# Nanobody design against an Arm DNA-binding domain-containing protein

The target is an Arm DNA-binding domain-containing protein from Enterobacteriaceae.

Target sequence: MPPEEQKIINNQMIKSLEARSKPYKFSIGRGLFLLVNPTGSKCWRMKYRINGKEKSIAFGTWPDVTIN

Starting nanobody, numbered sequentially along the chain: QVQLQESGGGLVQAGGSLRLSCAASGRGFSSYDFGWFRQAPGKEREFVAAIIRHFGLTKYVDSVKGRFTISRDNSKNTVYLEMNSLKPEDTAVYYCGATKKDSSKIDETKLYSYWGQGTQVTVSS

Here is the predicted structure of the unmutated complex.
Amino acid sequence: MPPEEQKIINNQMIKSLEARSKPYKFSIGRGLFLLVNPTGSKCWRMKYRINGKEKSIAFGTWPDVTIN
Amino acid sequence: QVQLQESGGGLVQAGGSLRLSCAASGRGFSSYDFGWFRQAPGKEREFVAAIIRHFGLTKYVDSVKGRFTISRDNSKNTVYLEMNSLKPEDTAVYYCGATKKDSSKIDETKLYSYWGQGTQVTVSS
Repeated sequence: MPPEEQKIINNQMIKSLEARSKPYKFSIGRGLFLLVNPTGSKCWRMKYRINGKEKSIAFGTWPDVTIN
Repeated sequence: QVQLQESGGGLVQAGGSLRLSCAASGRGFSSYDFGWFRQAPGKEREFVAAIIRHFGLTKYVDSVKGRFTISRDNSKNTVYLEMNSLKPEDTAVYYCGATKKDSSKIDETKLYSYWGQGTQVTVSS
């Protein structure tokens, strides 16, 4: 299945992501990731570049914003 | 800049279904987030659903969750709102909005820079 093995990312799998003692990133692909905070919140973020520097922007939390 | 045209509205009985379309003309369709809003007579325009440019992530107002589905088709430069289990309370003019601003406030009318002229949806009891 590799490279034909594809990560299936759906809301059930996102729900299963557990908080850890430190924040961690769960990559969706193409610069999109969830930031999973120790509180349990799951924040959507998108990486972008400005003047050669990598930054990210927040655009809501799961499950207020969900994947189709 | 983008120009938007809604279609697919009409009269339907409660429990029925409609699919609204928002055709976008101009450049850069894939660089926009889109929202559906609605306005009943005497009320302010309210948020219904949004779909963002990143992986088609979506947000819905609670009253339509499970009944409405927003989607986008980049090959047709079109956004859809599939409306099922319609209720008389869903009666309104439905507007499509578009924005290039990447923001968590996708449920706010002020975020959207471009608007269509609207399509009427009437749900009879």

All structures and effects described here come from computation, and none has been confirmed by experiment.

## 1. I52F

I52F, in the binder's CDR2, gives a predicted gain. Ile52 rests against the target's Phe59 alone, whereas Phe52 also reaches the target's Val65. The larger ring probably covers more of this nonpolar surface. The mutant becomes the running best.

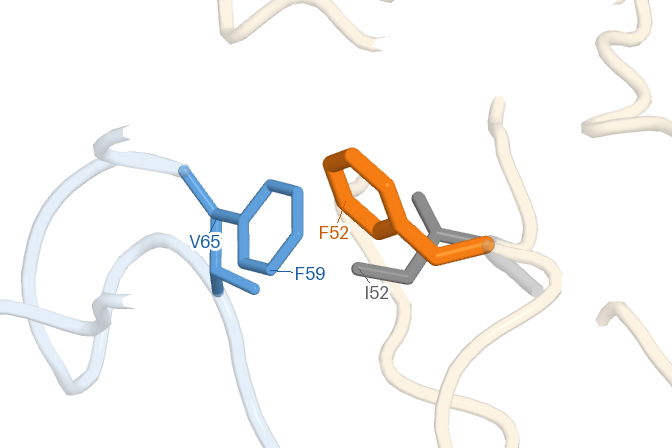
I52F beside the target's Phe59 and Val65, with the old side chain gray, the new one orange and target residues blue. These views use one predicted model apiece and draw its polar contacts as dashes; a bond that most other predictions lack is treated as absent in the text.

## 2. F55I

With F55I in CDR2, computed binding goes down. The binder's Phe55 lies across the target's Ile28, Gly29, Arg30 and Leu32, but isoleucine makes no lasting contact, and a hydrogen bond from binder Thr58 to target Thr66 also disappears. This patch seems to need the reach of a broad ring, so Phe55 stays.

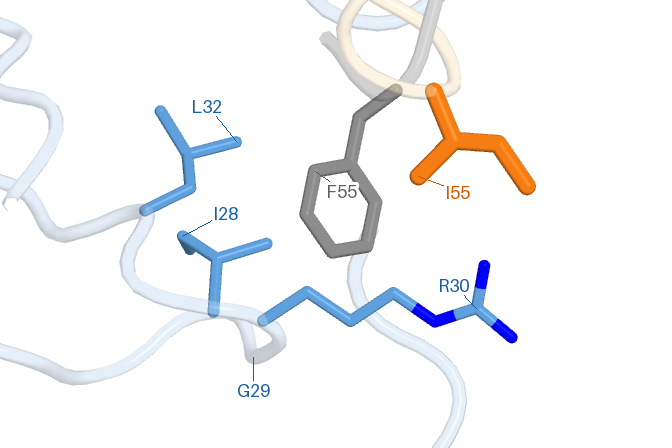
F55I with the target's Ile28, Gly29, Arg30 and Leu32.

## 3. L57S

L57S, also in CDR2, brings a large predicted loss. In the running best, Leu57 sits among the target's Leu32, Trp44, Val65 and Ile67, all hydrophobic. Serine is small and polar, an apparently poor match for them, and the mutant cannot be placed reliably on the target.

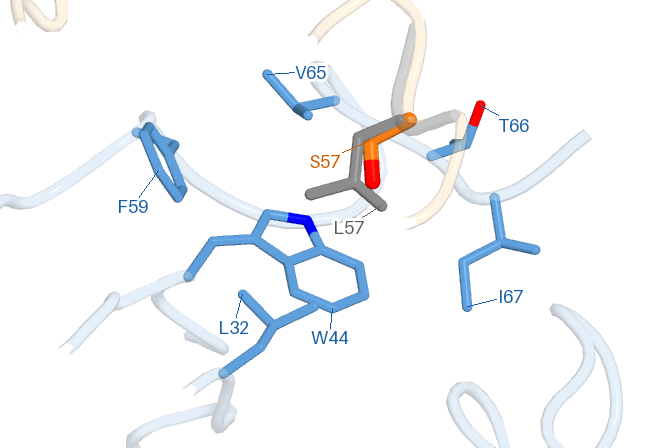
L57S overlaid on the earlier design's pose, with the target's Leu32, Trp44, Val65 and Ile67.

## 4. L57T

L57T is expected to hurt badly. Threonine has one more methyl group than serine, yet the binding position is again uncertain. Still short and polar, it probably cannot replace leucine's contacts with the target's hydrophobic cluster.

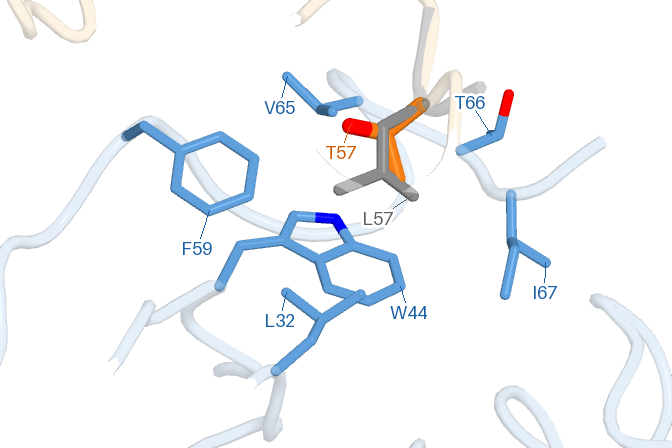
L57T near the target's Leu32, Trp44, Val65 and Ile67.

## 5. K59N

Computed binding falls sharply with K59N in CDR2. The binder's Lys59 lies against the target's Asp64 and Val65 and forms a salt bridge with Asp64. Asparagine is shorter and uncharged, and no trustworthy arrangement of the complex emerges. Losing the charge pair is a likely cause.

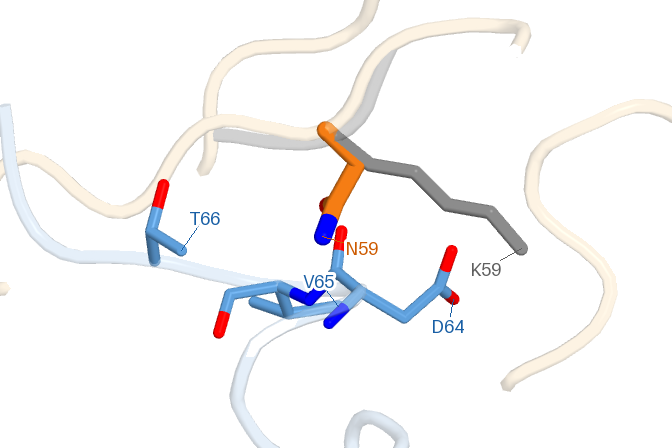
K59N overlaid on the earlier design's pose, with the target's Asp64, Val65 and Thr66.

## 6. H54Y

H54Y in CDR2 leaves computed binding about the same. Tyrosine meets the target's Met46 and Phe59 just as histidine does, which suggests that either ring serves. Elsewhere, binder Leu57 picks up target Phe59, while binder Thr58 loses a hydrogen bond to target Thr66. The running best keeps His54.

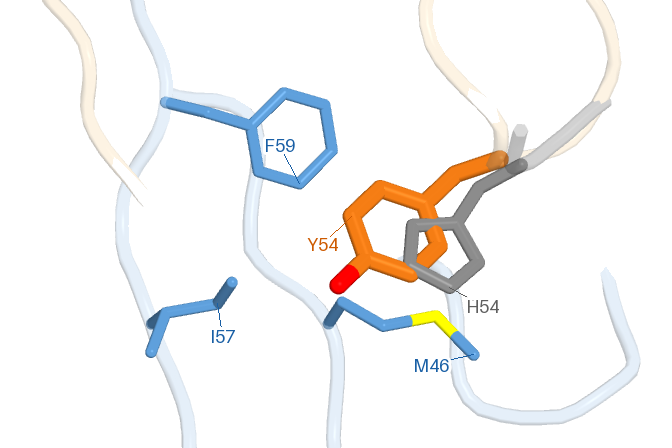
H54Y with the target's Met46, Ile57 and Phe59.

## 7. K59V

K59V produces a large predicted loss, with no dependable placement of the binder. Valine could in principle offer a nonpolar surface to the target's Val65, but it cannot pair with Asp64. Like asparagine, it lacks both the length and the charge of lysine, so these mutants do not tell us which matters more.

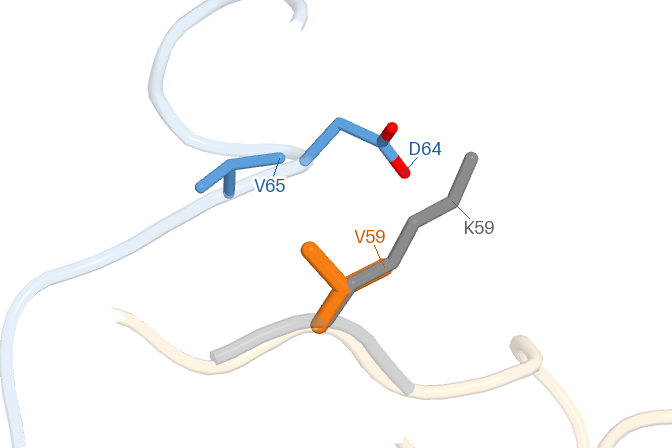
K59V overlaid on the earlier design's pose, with the target's Asp64 and Val65.

## 8. H54W

H54W is predicted to make little difference. The bigger ring still touches only the target's Met46 and Phe59. Binder Leu57 gains a contact with that phenylalanine as binder Ser104 loses one, and a hydrogen bond from binder Thr58 to target Thr66 drops out. Extra bulk seems tolerated but unrewarded, and His54 stays.

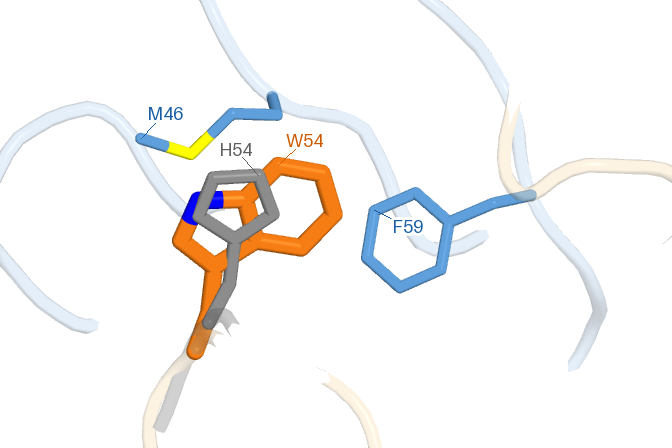
H54W beside the target's Met46 and Phe59.

## 9. L57V

With L57V, computed binding drops steeply, and the model cannot settle on how the binder sits. Valine is nonpolar, but it is one carbon shorter than leucine and branches closer to the backbone. The cluster around the target's Trp44 appears to need a particular reach and shape as well as hydrophobicity.

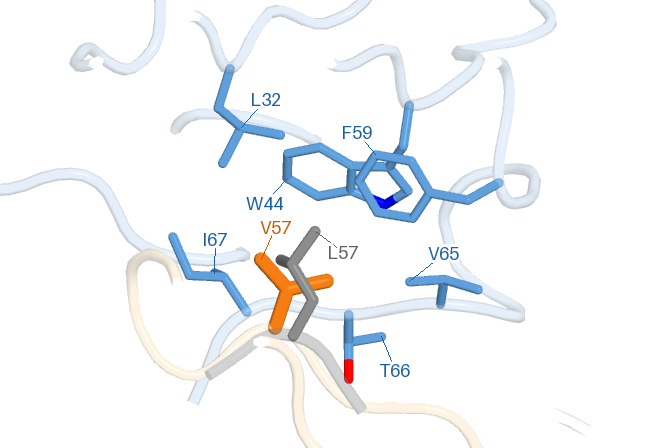
L57V near the target's Leu32, Trp44, Val65 and Ile67.

## 10. L57A

A large predicted loss follows L57A. Alanine only grazes the target's Phe59, Val65, Thr66 and Ile67, and leucine's contacts with Leu32 and Trp44 are gone. Binder Thr58 also loses a hydrogen bond to target Thr66. A lone methyl group probably leaves much of the space unfilled.

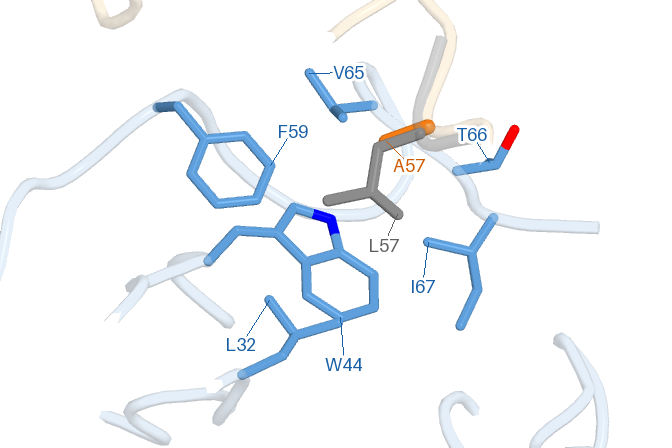
L57A with the target's Leu32, Trp44, Phe59, Val65, Thr66 and Ile67.

## 11. L57F

L57F is expected to hurt severely. Phenylalanine keeps leucine's four partners and adds the target's Ile9, Phe59 and Thr66. Binder Phe55 trades target Gly29 for Met46, binder Tyr60 gains a hydrogen bond to target Asn68, and binder Thr58 loses one to target Thr66. The added contacts do not explain the loss, though the changes around them suggest that the ring displaces the loop. Leu57 stays.

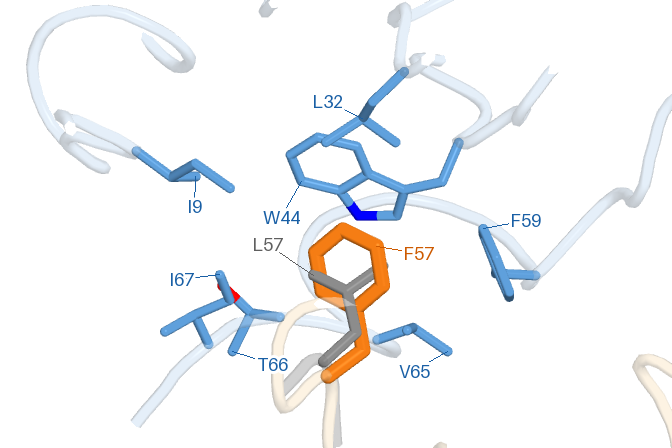
L57F among the target's Ile9, Leu32, Trp44, Phe59, Val65, Thr66 and Ile67.

## 12. D102V

D102V, in the binder's CDR3, has essentially no predicted effect. Valine, like aspartate, touches only the target's Ile57. In CDR2, Gly56 gains a backbone hydrogen bond with target Asn68 and Leu57 reaches target Phe59, while His54 loses that phenylalanine and Thr58 loses a hydrogen bond to target Thr66. Removing the charge does not seem to be enough, and the mutation is not kept.

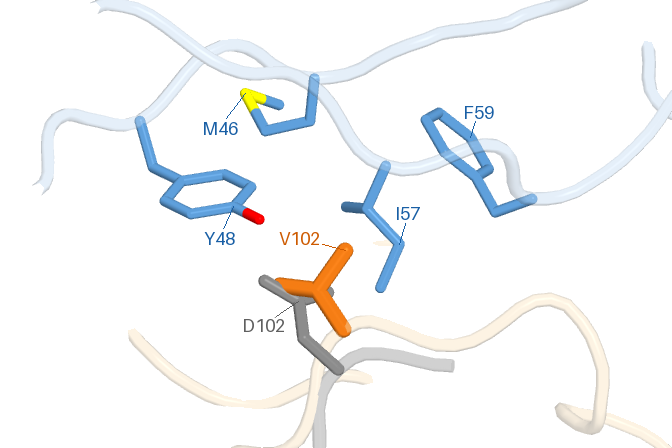
D102V with the target's Met46, Tyr48, Ile57 and Phe59.

## 13. T58V

Computed binding goes up with T58V in CDR2. Valine keeps the backbone-to-backbone hydrogen bond with the target's Thr66 and the contact with its Asn68, but gives up threonine's second hydrogen bond to Thr66. That bond appears dispensable, although the contacts do not account for the gain. The running best is now I52F+T58V.

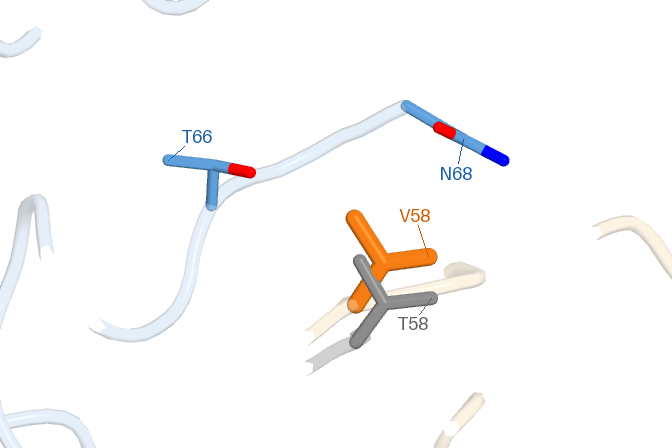
T58V beside the target's Thr66 and Asn68.

## 14. F52S

F52S leads to a predicted loss. The binder's Phe52 spans the target's Phe59 and Val65, while serine holds no stable contact with the target. This fits the idea that the position contributes by covering nonpolar surface, and Phe52 is retained.

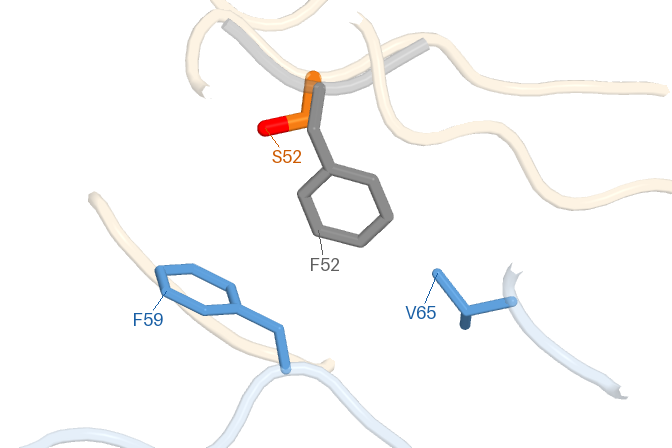
F52S with the target's Phe59 and Val65.

## 15. H54G

H54G is expected to hurt. Glycine has no side chain, so histidine's contacts with the target's Met46 and Phe59 vanish, and the loop may also become more flexible. Since tyrosine and tryptophan are both tolerated, having a side chain to fill this spot seems to matter more than which ring it carries. His54 remains.

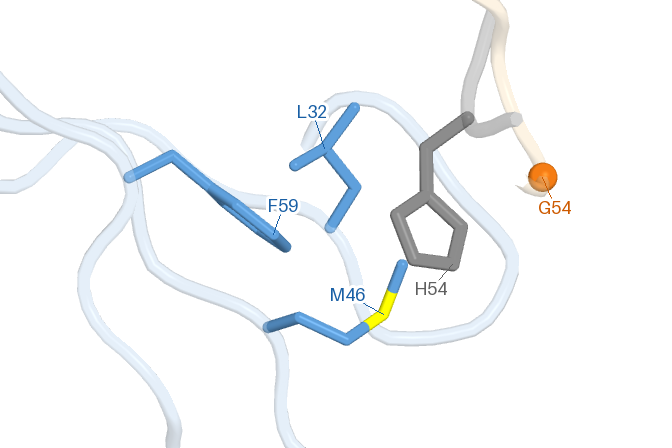
H54G near the target's Leu32, Met46 and Phe59.

## 16. L57F

L57F, this time added to I52F+T58V, gives a large predicted loss. The ring adds the target's Phe59 and Thr66 to leucine's partners. However, binder Phe55 leaves the target's Ile28, Gly29 and Arg30 and picks up Met46. Both Phe57 mutants disturb Phe55, suggesting that an oversized residue here pushes its neighbor out of place. The running best keeps leucine.

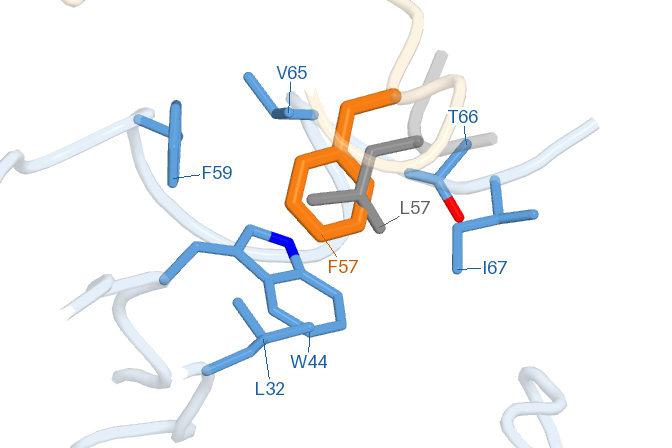
L57F among the target's Leu32, Trp44, Phe59, Val65, Thr66 and Ile67.

## 17. D102L

D102L in CDR3 yields a predicted gain. Aspartate contacts only the target's Ile57, but leucine also reaches Met46 and Phe59, while binder His54 gives up its own contact with Phe59. Valine gains neither partner and is neutral, so the benefit probably comes from a nonpolar side chain long enough to span all three. The mutation joins the running best.

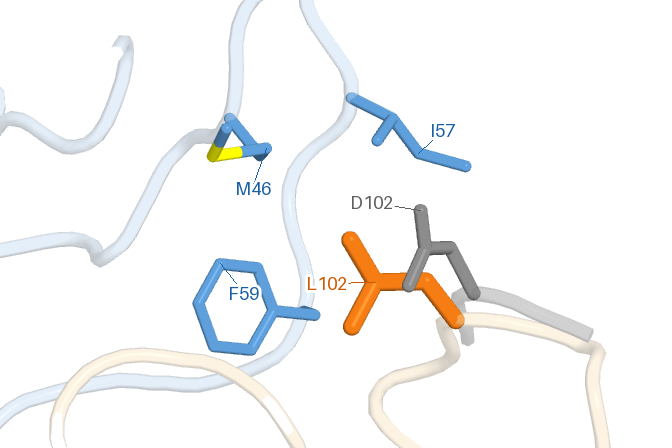
D102L beside the target's Met46, Ile57 and Phe59.

## 18. F52I

Computed binding goes down sharply with F52I, which restores the starting residue. Isoleucine still touches the target's Phe59 but loses Val65, and binder Leu102 also loses its contact with Phe59. The ring at position 52 may therefore support CDR3 packing as well as making its own contacts. Phe52 stays.

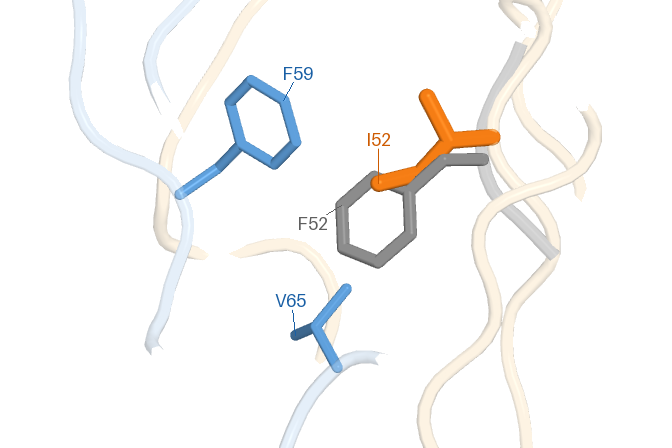
F52I with the target's Phe59 and Val65.

## The final design

The best design overall is I52F+T58V+D102L, with a large predicted gain over the start and a confidently modelled interface.

Final sequence: QVQLQESGGGLVQAGGSLRLSCAASGRGFSSYDFGWFRQAPGKEREFVAAIFRHFGLVKYVDSVKGRFTISRDNSKNTVYLEMNSLKPEDTAVYYCGATKKLSSKIDETKLYSYWGQGTQVTVSS

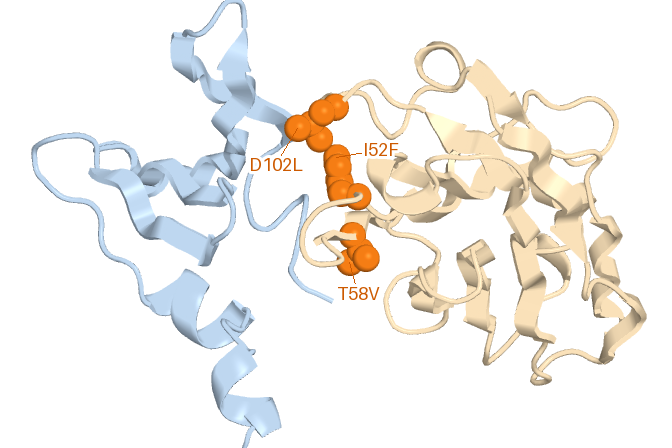
The whole final complex, with the target pale blue, the binder pale orange and side chains that differ from the start as orange spheres.

## What this target wants from a binder

The predictions favor close-fitting, mostly nonpolar side chains, supplied mainly by CDR2. The binder's Leu57 fits among the target's Leu32, Trp44, Phe59, Val65 and Ile67, and every replacement tried, smaller or larger, is strongly disfavored. Phenylalanine is preferred at binder position 52, over the target's Phe59 and Val65, and at position 55, over the target's Ile28 to Arg30 and Leu32. In CDR3, Leu102 covers the target's Met46, Ile57 and Phe59.

The models also favor a long, positive side chain at binder position 59, where lysine pairs with the target's Asp64. Valine suits binder position 58, whose backbone bonds to the target's Thr66. Binder position 54 accepts histidine, tyrosine or tryptophan against the target's Met46.

The changes to avoid, on these predictions, are shrinking the side chains at binder positions 52, 54 and 55, replacing Lys59 with a short neutral residue, and swapping out Leu57, even for a ring that touches more of the target.